# Reading a minibinder's interface with an AraC family regulator

A phenylalanine one residue from the C terminus marks this site on an AraC family transcriptional regulator from Pseudomonadota. A 76-residue minibinder lays its second helix beside it and across neighbouring helices and loops. Every structure and change in binding here is computed, and none is measured.

Target: MRLLLDEVMLVPSLPLHLPRPADASLRQICDTIAGAPDTALTLADWGARLSLDPKTIQRRFARETGMTFGQWRQQARLLAALEKLAAGSKVVDVALDLGYDSPSAFATMFRRQFGVPPSAFFR

Starting binder: GIQEIVNNFESKVKDTISKLKATDKELKKTVKDIKAGIGTRKEQNQALVQVAVKLIRTLNGASANTLDFVLALKAQ

Computed backbone of the complex, before any changes:
């Protein structure tokens, strides 16, 4: 028990919950992101695709999930990042697979969320 | 109808239970390997995080299935 607790305390405790919205249009957004975390589609792009005002999408997203579109996408990408890193993928490959402009941009986001850079996460 | 909705949810619950059992087995093996000193610290941490990610994905799936079930019942 103590050893397991020590290991949990060394891994940053971050919310990786991906609440699924009830609205069918928002579910399409979430399902697309989950299936392709590298997607670069913005709220404006989704607004055009769904014939909805981007502000309406953001408001409904916050109401139904408790987080913004950007926050939800970031959590989905972080969960995918942990999976890939734990499978042994290189940091540079993970950054590219998830649509980050550079390994440095990915590392900055990862450190902000997990408190350590991805290169040190499993040390 | 309602019976079809319930049957679908029951199937999803069984799938979730199966995934949780598989995850529990993987965790027990990982812990046993760690106690036996098998693998580097990095490999051990990677194995633990793999189990954690699988559990998180299973729980997210179960949450979504529950919402779908409630919404399907509400539509009746």
């Amino acid at each position: 028990m103590r050893l397991l607790l020590d290991e949990v305390m060394l891994v940053p405790s971050l919310p990786l919950h991906l609440p699924r919205p009830a609205d069918a249009s928002l579910r399409q957004i979430c399902d697309t992101i989950a299936g392709a975390p590298d997607t670069a589609l913005t709220l404006a792009d989704w607004g055009a695709r769904l014939s909805l005002d981007p502000k309406t999408i953001q408001r409904r997203f916050a109401r139904e999930t408790g987080m913004t579109f950007g926050q939800w996408r970031q959590q989905a990408r972080l969960l995918a990042a942990l999976e890939k890193l734990a499978a042994g993928s290189k940091v540079v490959d993970v950054a590219l697979d998830l649509g980050y402009d550079s390994p440095s941009a990915f590392a900055t986001m990862f450190r902000r969320q997990f408190g350590v850079p991805p290169s040190a996460f499993f040390r | 109808g309602i019976q079809e909705i319930v049957n679908n949810f029951e199937s999803k619950v069984k799938d979730t239970i199966s995934k949780l059992k598989a995850t529990d087995k993987e965790l027990k093996k990982t812990v046993k390997d760690i106690k036996a000193g098998i693998g580097t610290r990095k490999e051990q941490n990677q194995a633990l995080v793999q189990v954690a990610v699988k559990l998180i994905r299973t729980l997210n799936g179960a949450s979504a299935n529950t919402l779908d079930f409630v919404l399907a019942l509400k539509a009746q």

All mutations are in the binder. Each mutant is built from, and compared with, the incumbent, the best design so far.

## 1. p.Val49Phe

Does p.Val49Phe gain or lose affinity?

Prediction: It loses a great deal. Binder Val49, in helix 2, nestles against target Ala86, Phe121 and Phe122. The mutant finds no reliable placement, suggesting that an aromatic ring overfills this hydrophobic space.

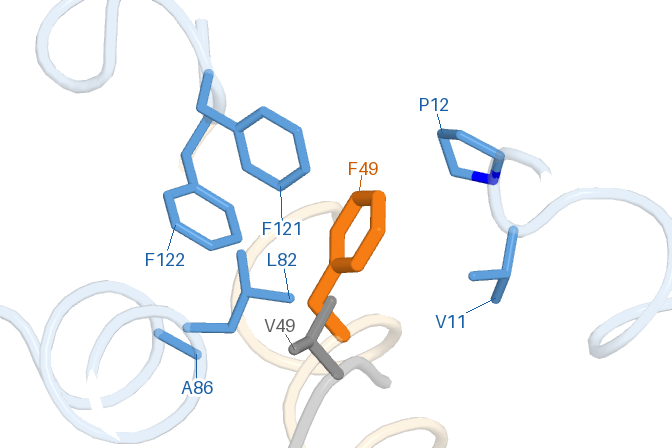
Close-up of p.Val49Phe near target Ala86, Phe121 and Phe122, with the old side chain gray, the new one orange and target residues blue. Only one of the repeated predictions is pictured each time, with dashes for its possible hydrogen bonds; the text goes by what most predictions agree on, which may be fewer bonds.

## 2. p.Leu48Arg

Would you keep p.Leu48Arg or drop it?

Prediction: Keep it; binding improves. Binder Leu48 has no lasting target contact, whereas the long, positive arginine forms a salt bridge with target Glu7, a plausible source of the gain. Elsewhere, binder Leu27 meets target Leu4, and binder Asp68 loses its bridge to target Arg27. This mutant becomes the incumbent.

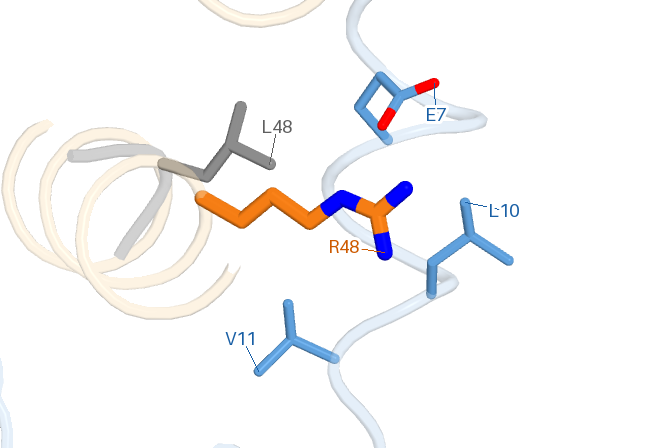
The p.Leu48Arg mutation beside target Glu7, Leu10 and Val11.

## 3. p.Lys42Leu

Does p.Lys42Leu leave binding unchanged?

Prediction: No, binding goes down. Both side chains touch target Phe122, but the binder shifts. Its Lys21 and Lys35 gain salt bridges with target Glu7, while its Leu27, Ile56 and Asp68 lose contacts with target Leu4, Leu16 and Arg20, respectively. The rearrangement may cost more than it returns.

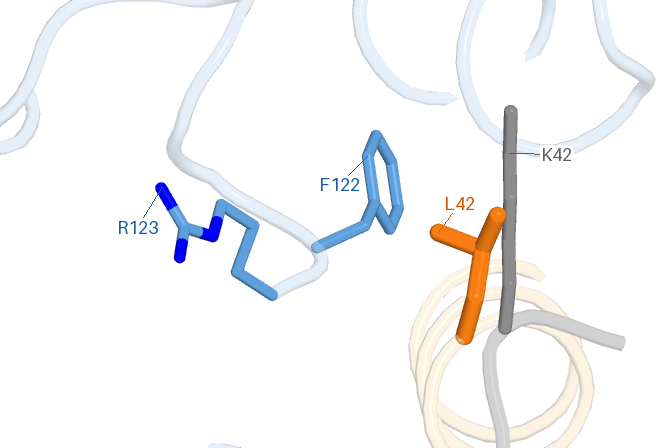
The p.Lys42Leu mutation beside target Phe122 and Arg123.

## 4. p.Gln50Lys

Does p.Gln50Lys gain or lose affinity against the incumbent?

Prediction: Neither, to any clear degree. Binder Gln50 rests against target Ala86 and hydrogen-bonds to its backbone; lysine only grazes it. That bond appears dispensable, and the incumbent stays.

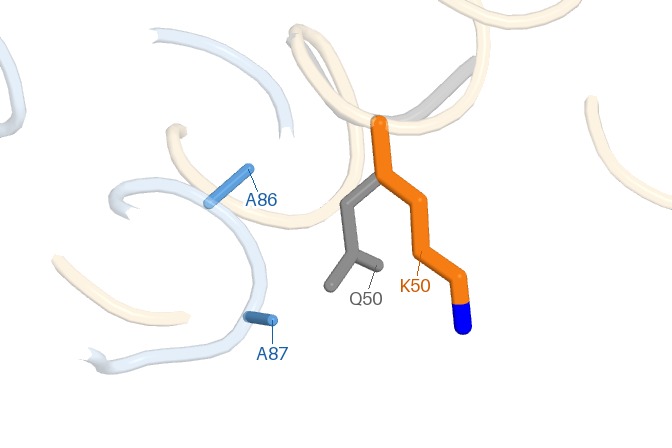
The p.Gln50Lys mutation beside target Ala86 and Ala87.

## 5. p.Asn45Asp

Is p.Asn45Asp one to keep or drop?

Prediction: Either way; binding hardly shifts. Binder Asn45 hydrogen-bonds to the backbone of target Phe122 and Arg123. Aspartate, similar in size but lacking the amide donor, loses those bonds yet still lies against Phe122. Fit may matter more here than hydrogen bonding. Asparagine stays.

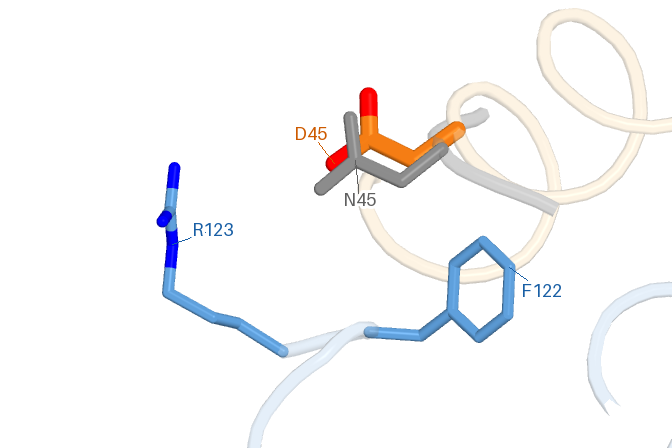
The p.Asn45Asp mutation beside target Phe122 and Arg123.

## 6. p.Leu67Val

Is binding the same after p.Leu67Val?

Prediction: No, binding goes up. Binder Leu67 touches target Arg20 and Ala22, and valine retains only Arg20. The smaller side chain may let its neighbours settle: binder Asn60 gains a hydrogen bond to the backbone of target Leu16, and binder Asp68 and Leu71 lean on target Arg20 and Arg27, respectively. Although contacts with target Leu4 and Leu14 fade, this is the new incumbent.

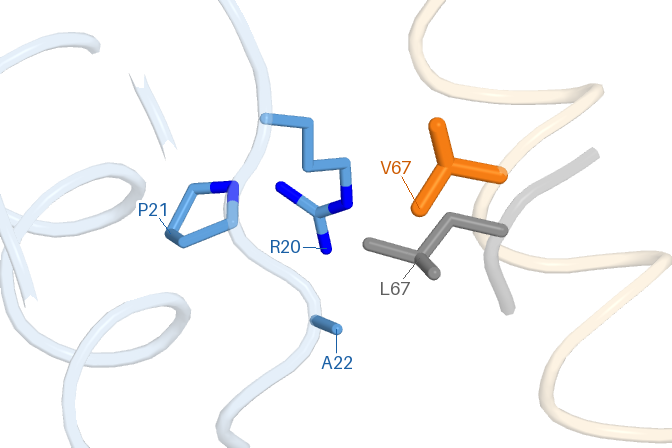
The p.Leu67Val mutation beside target Arg20, Pro21 and Ala22.

## 7. p.Leu27Ser

Can you tell whether p.Leu27Ser gains or loses affinity?

Prediction: It loses heavily, and no dependable complex emerges. Binder Leu27, in helix 1, only brushes target Leu4, so its target contacts do not explain this. A small polar serine might undermine the binder's own fold.

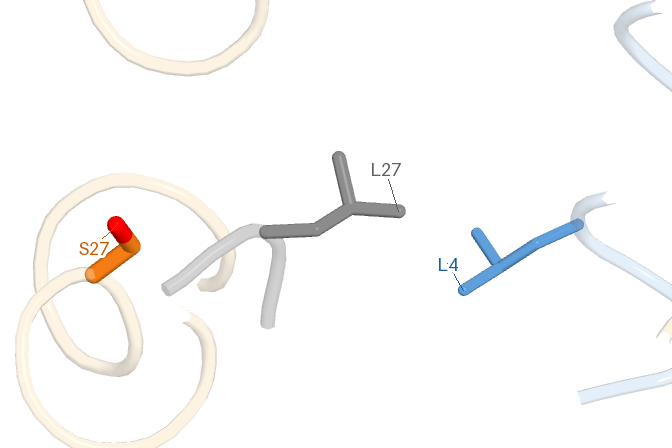
The p.Leu27Ser mutant laid onto the earlier design's pose, near target Leu4.

## 8. p.Lys42Thr, p.Gln50Arg and p.Leu71Glu

Would you keep or drop p.Lys42Thr, p.Gln50Arg and p.Leu71Glu together?

Prediction: Keep them; binding improves. Binder Thr42 skims target Phe122, as lysine did. Binder Arg50 preserves the contact and backbone hydrogen bond with target Ala86. Binder Glu71 still meets target Ala22 and Arg27, and binder Asp68 regains its salt bridge with that arginine. Extra negative charge may suit this positive patch, but no single mutation can be credited. All three enter the incumbent.

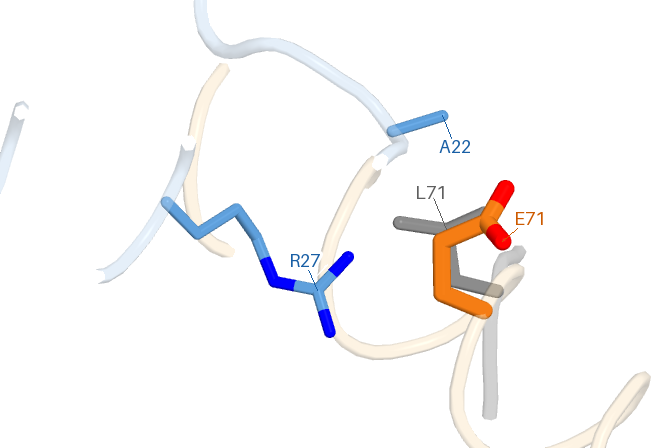
The p.Leu71Glu mutation beside target Ala22 and Arg27.

## 9. p.Asn45Trp

Does p.Asn45Trp leave binding unchanged?

Prediction: No, binding falls sharply. Binder Asn45 sits against target Phe122 and bonds to its backbone; with tryptophan, the binder's position becomes uncertain. Since aspartate loses the bond at little cost, bulk is the likelier problem.

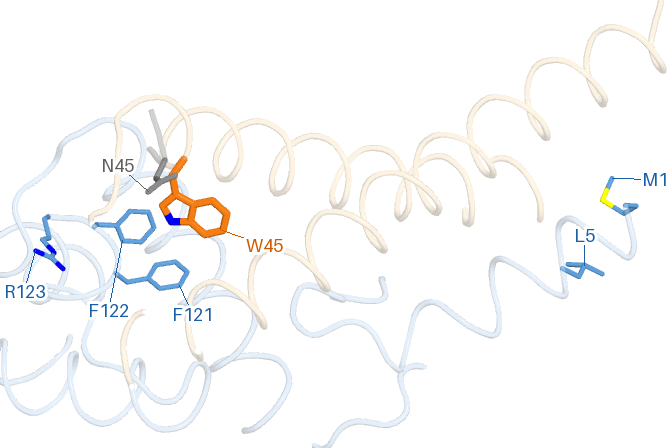
The p.Asn45Trp mutation near target Phe121, Phe122 and Arg123.

## 10. p.Asp68Glu

Does affinity rise or fall with p.Asp68Glu?

Prediction: It falls. Binder Asp68 forms salt bridges with target Arg20 and Arg27. Glutamate has the same charge but holds no stable contact, and binder Val67 and Glu71 also lose touch with those arginines. The extra methylene probably misplaces the carboxylate.

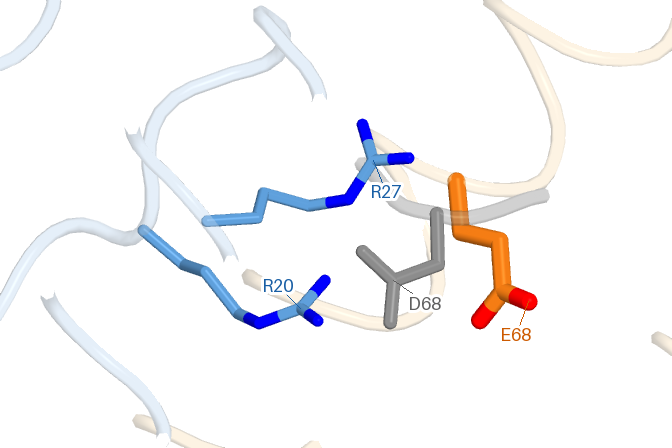
The p.Asp68Glu mutation beside target Arg20 and Arg27.

## 11. p.Val53Asn

Should p.Val53Asn be kept or dropped?

Prediction: Drop it; binding suffers badly. Binder Val53 fits against target Leu79, Leu82 and Glu83, while the mutant has no convincing bound arrangement. Burying a polar amide against leucines would cost it its hydrogen bonds to water, a likely explanation.

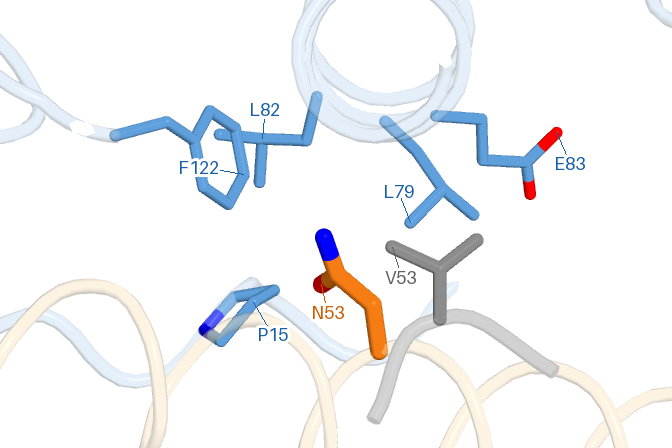
The p.Val53Asn mutation near target Leu79, Leu82 and Glu83.

## 12. p.Arg57Lys

Does binding stay level with p.Arg57Lys?

Prediction: Yes, it is about the same. Like binder Arg57, lysine lies along target Leu79 and forms a salt bridge with target Glu83. Either long, positive side chain seems to serve, and the incumbent retains arginine.

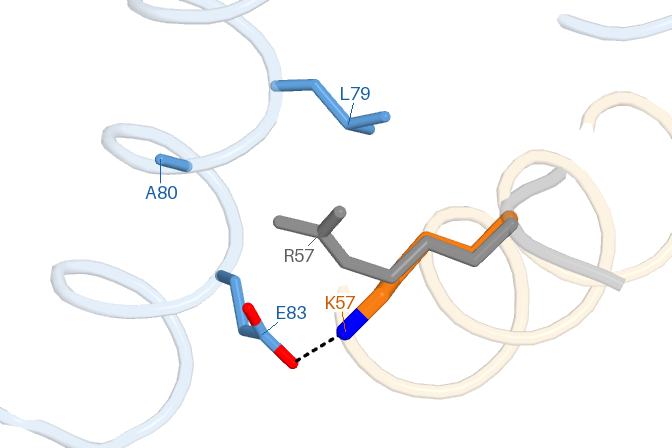
The p.Arg57Lys mutation beside target Leu79, Ala80 and Glu83.

## 13. p.Asp68Gln

Does p.Asp68Gln gain or lose affinity?

Prediction: It loses a great deal. Neutral glutamine cannot replace the salt bridges from binder Asp68 to target Arg20 and Arg27, and it scarcely reaches Arg20. Binder Val67 and Glu71 again lose their arginine contacts. With glutamate's milder loss, this suggests that both charge and length matter.

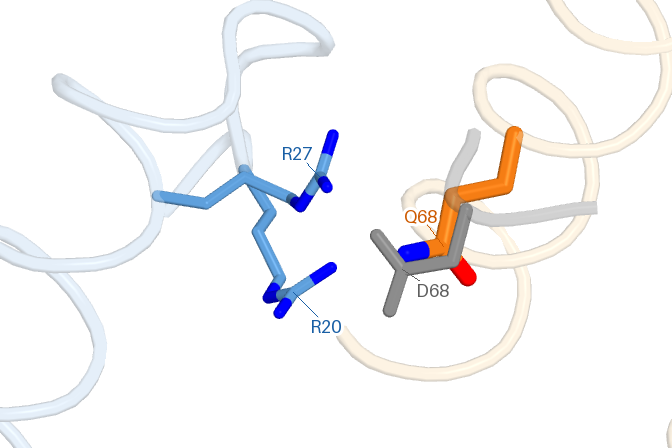
The p.Asp68Gln mutation beside target Arg20 and Arg27.

## 14. p.Ala64Gly

Would you keep p.Ala64Gly or drop it?

Prediction: Drop it; binding suffers greatly. Binder Ala64 sits against target Arg20, whereas glycine makes only a glancing contact with target His17. The binder moves, losing hydrogen bonds to the backbone of target Leu85 and Leu16 and the contact between its Val53 and target Leu82. Glycine removes a methyl group and tends to loosen helices; either could contribute.

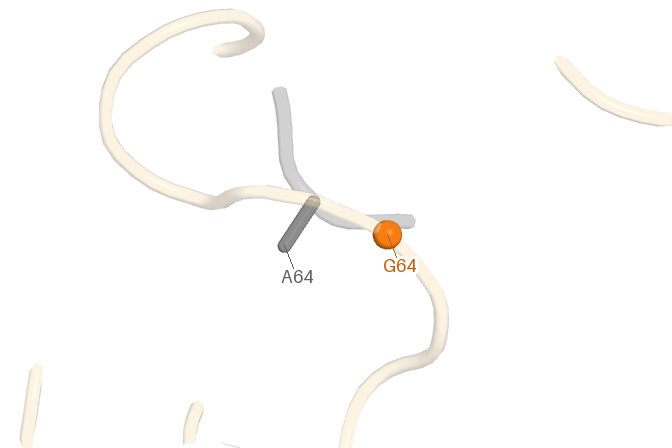
The site of p.Ala64Gly, with the old binder laid onto the new pose and no target residue close enough to draw.

## 15. p.Arg41Leu

Does p.Arg41Leu leave binding unchanged?

Prediction: No, binding drops steeply. Binder Arg41 lies against Met1 and Arg123, the two ends of the target chain, and the mutant cannot be placed with confidence. Leucine may lack the reach or polarity this spot needs, though the contacts do not settle which.

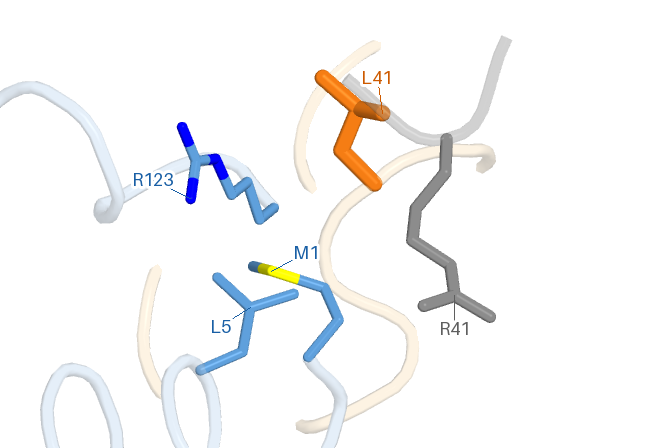
The p.Arg41Leu mutant laid onto the earlier design's pose, near target Met1, Leu5 and Arg123.

## 16. p.Arg41Leu, p.Asn45Lys and p.Asn60Trp

Do p.Arg41Leu, p.Asn45Lys and p.Asn60Trp together gain or lose affinity?

Prediction: They lose heavily, leaving no trustworthy complex. The replaced side chains contact target Met1 and Arg123 (binder Arg41), target Phe122 (binder Asn45), and the backbone of target Leu16 and Leu18 (binder Asn60). Since p.Arg41Leu alone causes a large loss, the other mutations cannot be judged separately.

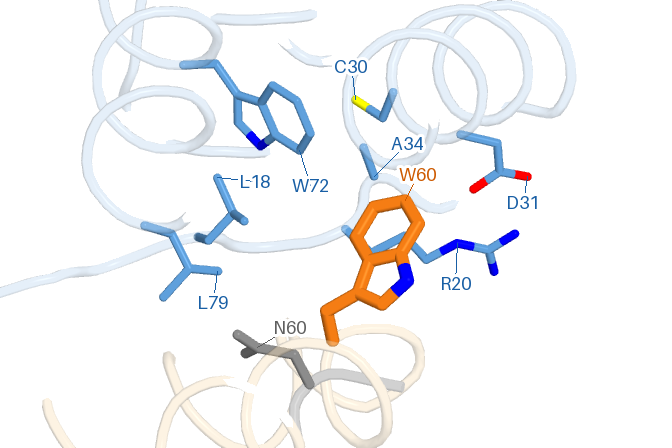
The p.Asn60Trp mutation near target Leu18, Arg20, Trp72 and Leu79.

## The resulting design

The best design overall is mutant 8, carrying p.Lys42Thr, p.Leu48Arg, p.Gln50Arg, p.Leu67Val and p.Leu71Glu. It is predicted to bind far better than the starting binder, with a confidently modelled interface.

Final binder: GIQEIVNNFESKVKDTISKLKATDKELKKTVKDIKAGIGTRTEQNQARVRVAVKLIRTLNGASANTVDFVEALKAQ

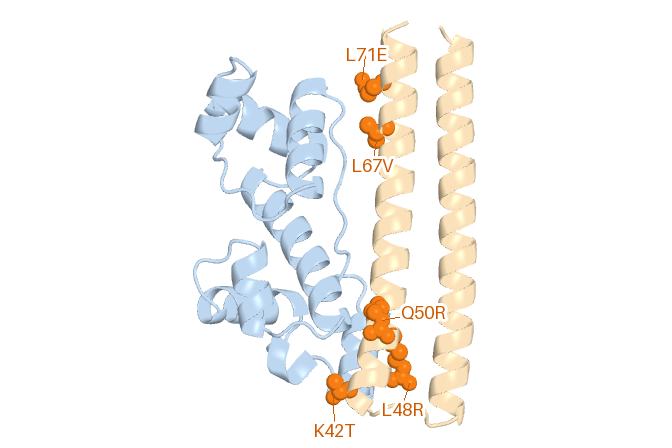
The whole final complex, with the target pale blue, the binder pale orange and side chains that differ from the start as orange spheres.

## What this target wants

The predictions favor one long helix with a compact hydrophobic centre: binder Val49 against target Leu82, Ala86, Phe121 and Phe122, and binder Val53 against target Leu79, Leu82 and Glu83. Beside them, binder position 57 accepts arginine or lysine to pair with target Glu83.

Near the target's termini, they favor binder Arg41 and a small polar side chain at 45. Arginine is preferred to leucine at binder position 48, although in the final model it rests against target Leu5 rather than bridging to Glu7.

At the helix's other end, they favor a short acid, binder Asp68, facing target Arg20 and Arg27, supported by binder Ala64 and Val67. Binder Gln46 and Asn60 hydrogen-bond to the target backbone, but neither is tested alone.

In the binder, the predictions argue against large aromatics at 45 or 49, a polar amide at 53, glycine at 64, a longer side chain at 68 (especially a neutral one), leucine at 41 or 42, and serine in place of Leu27.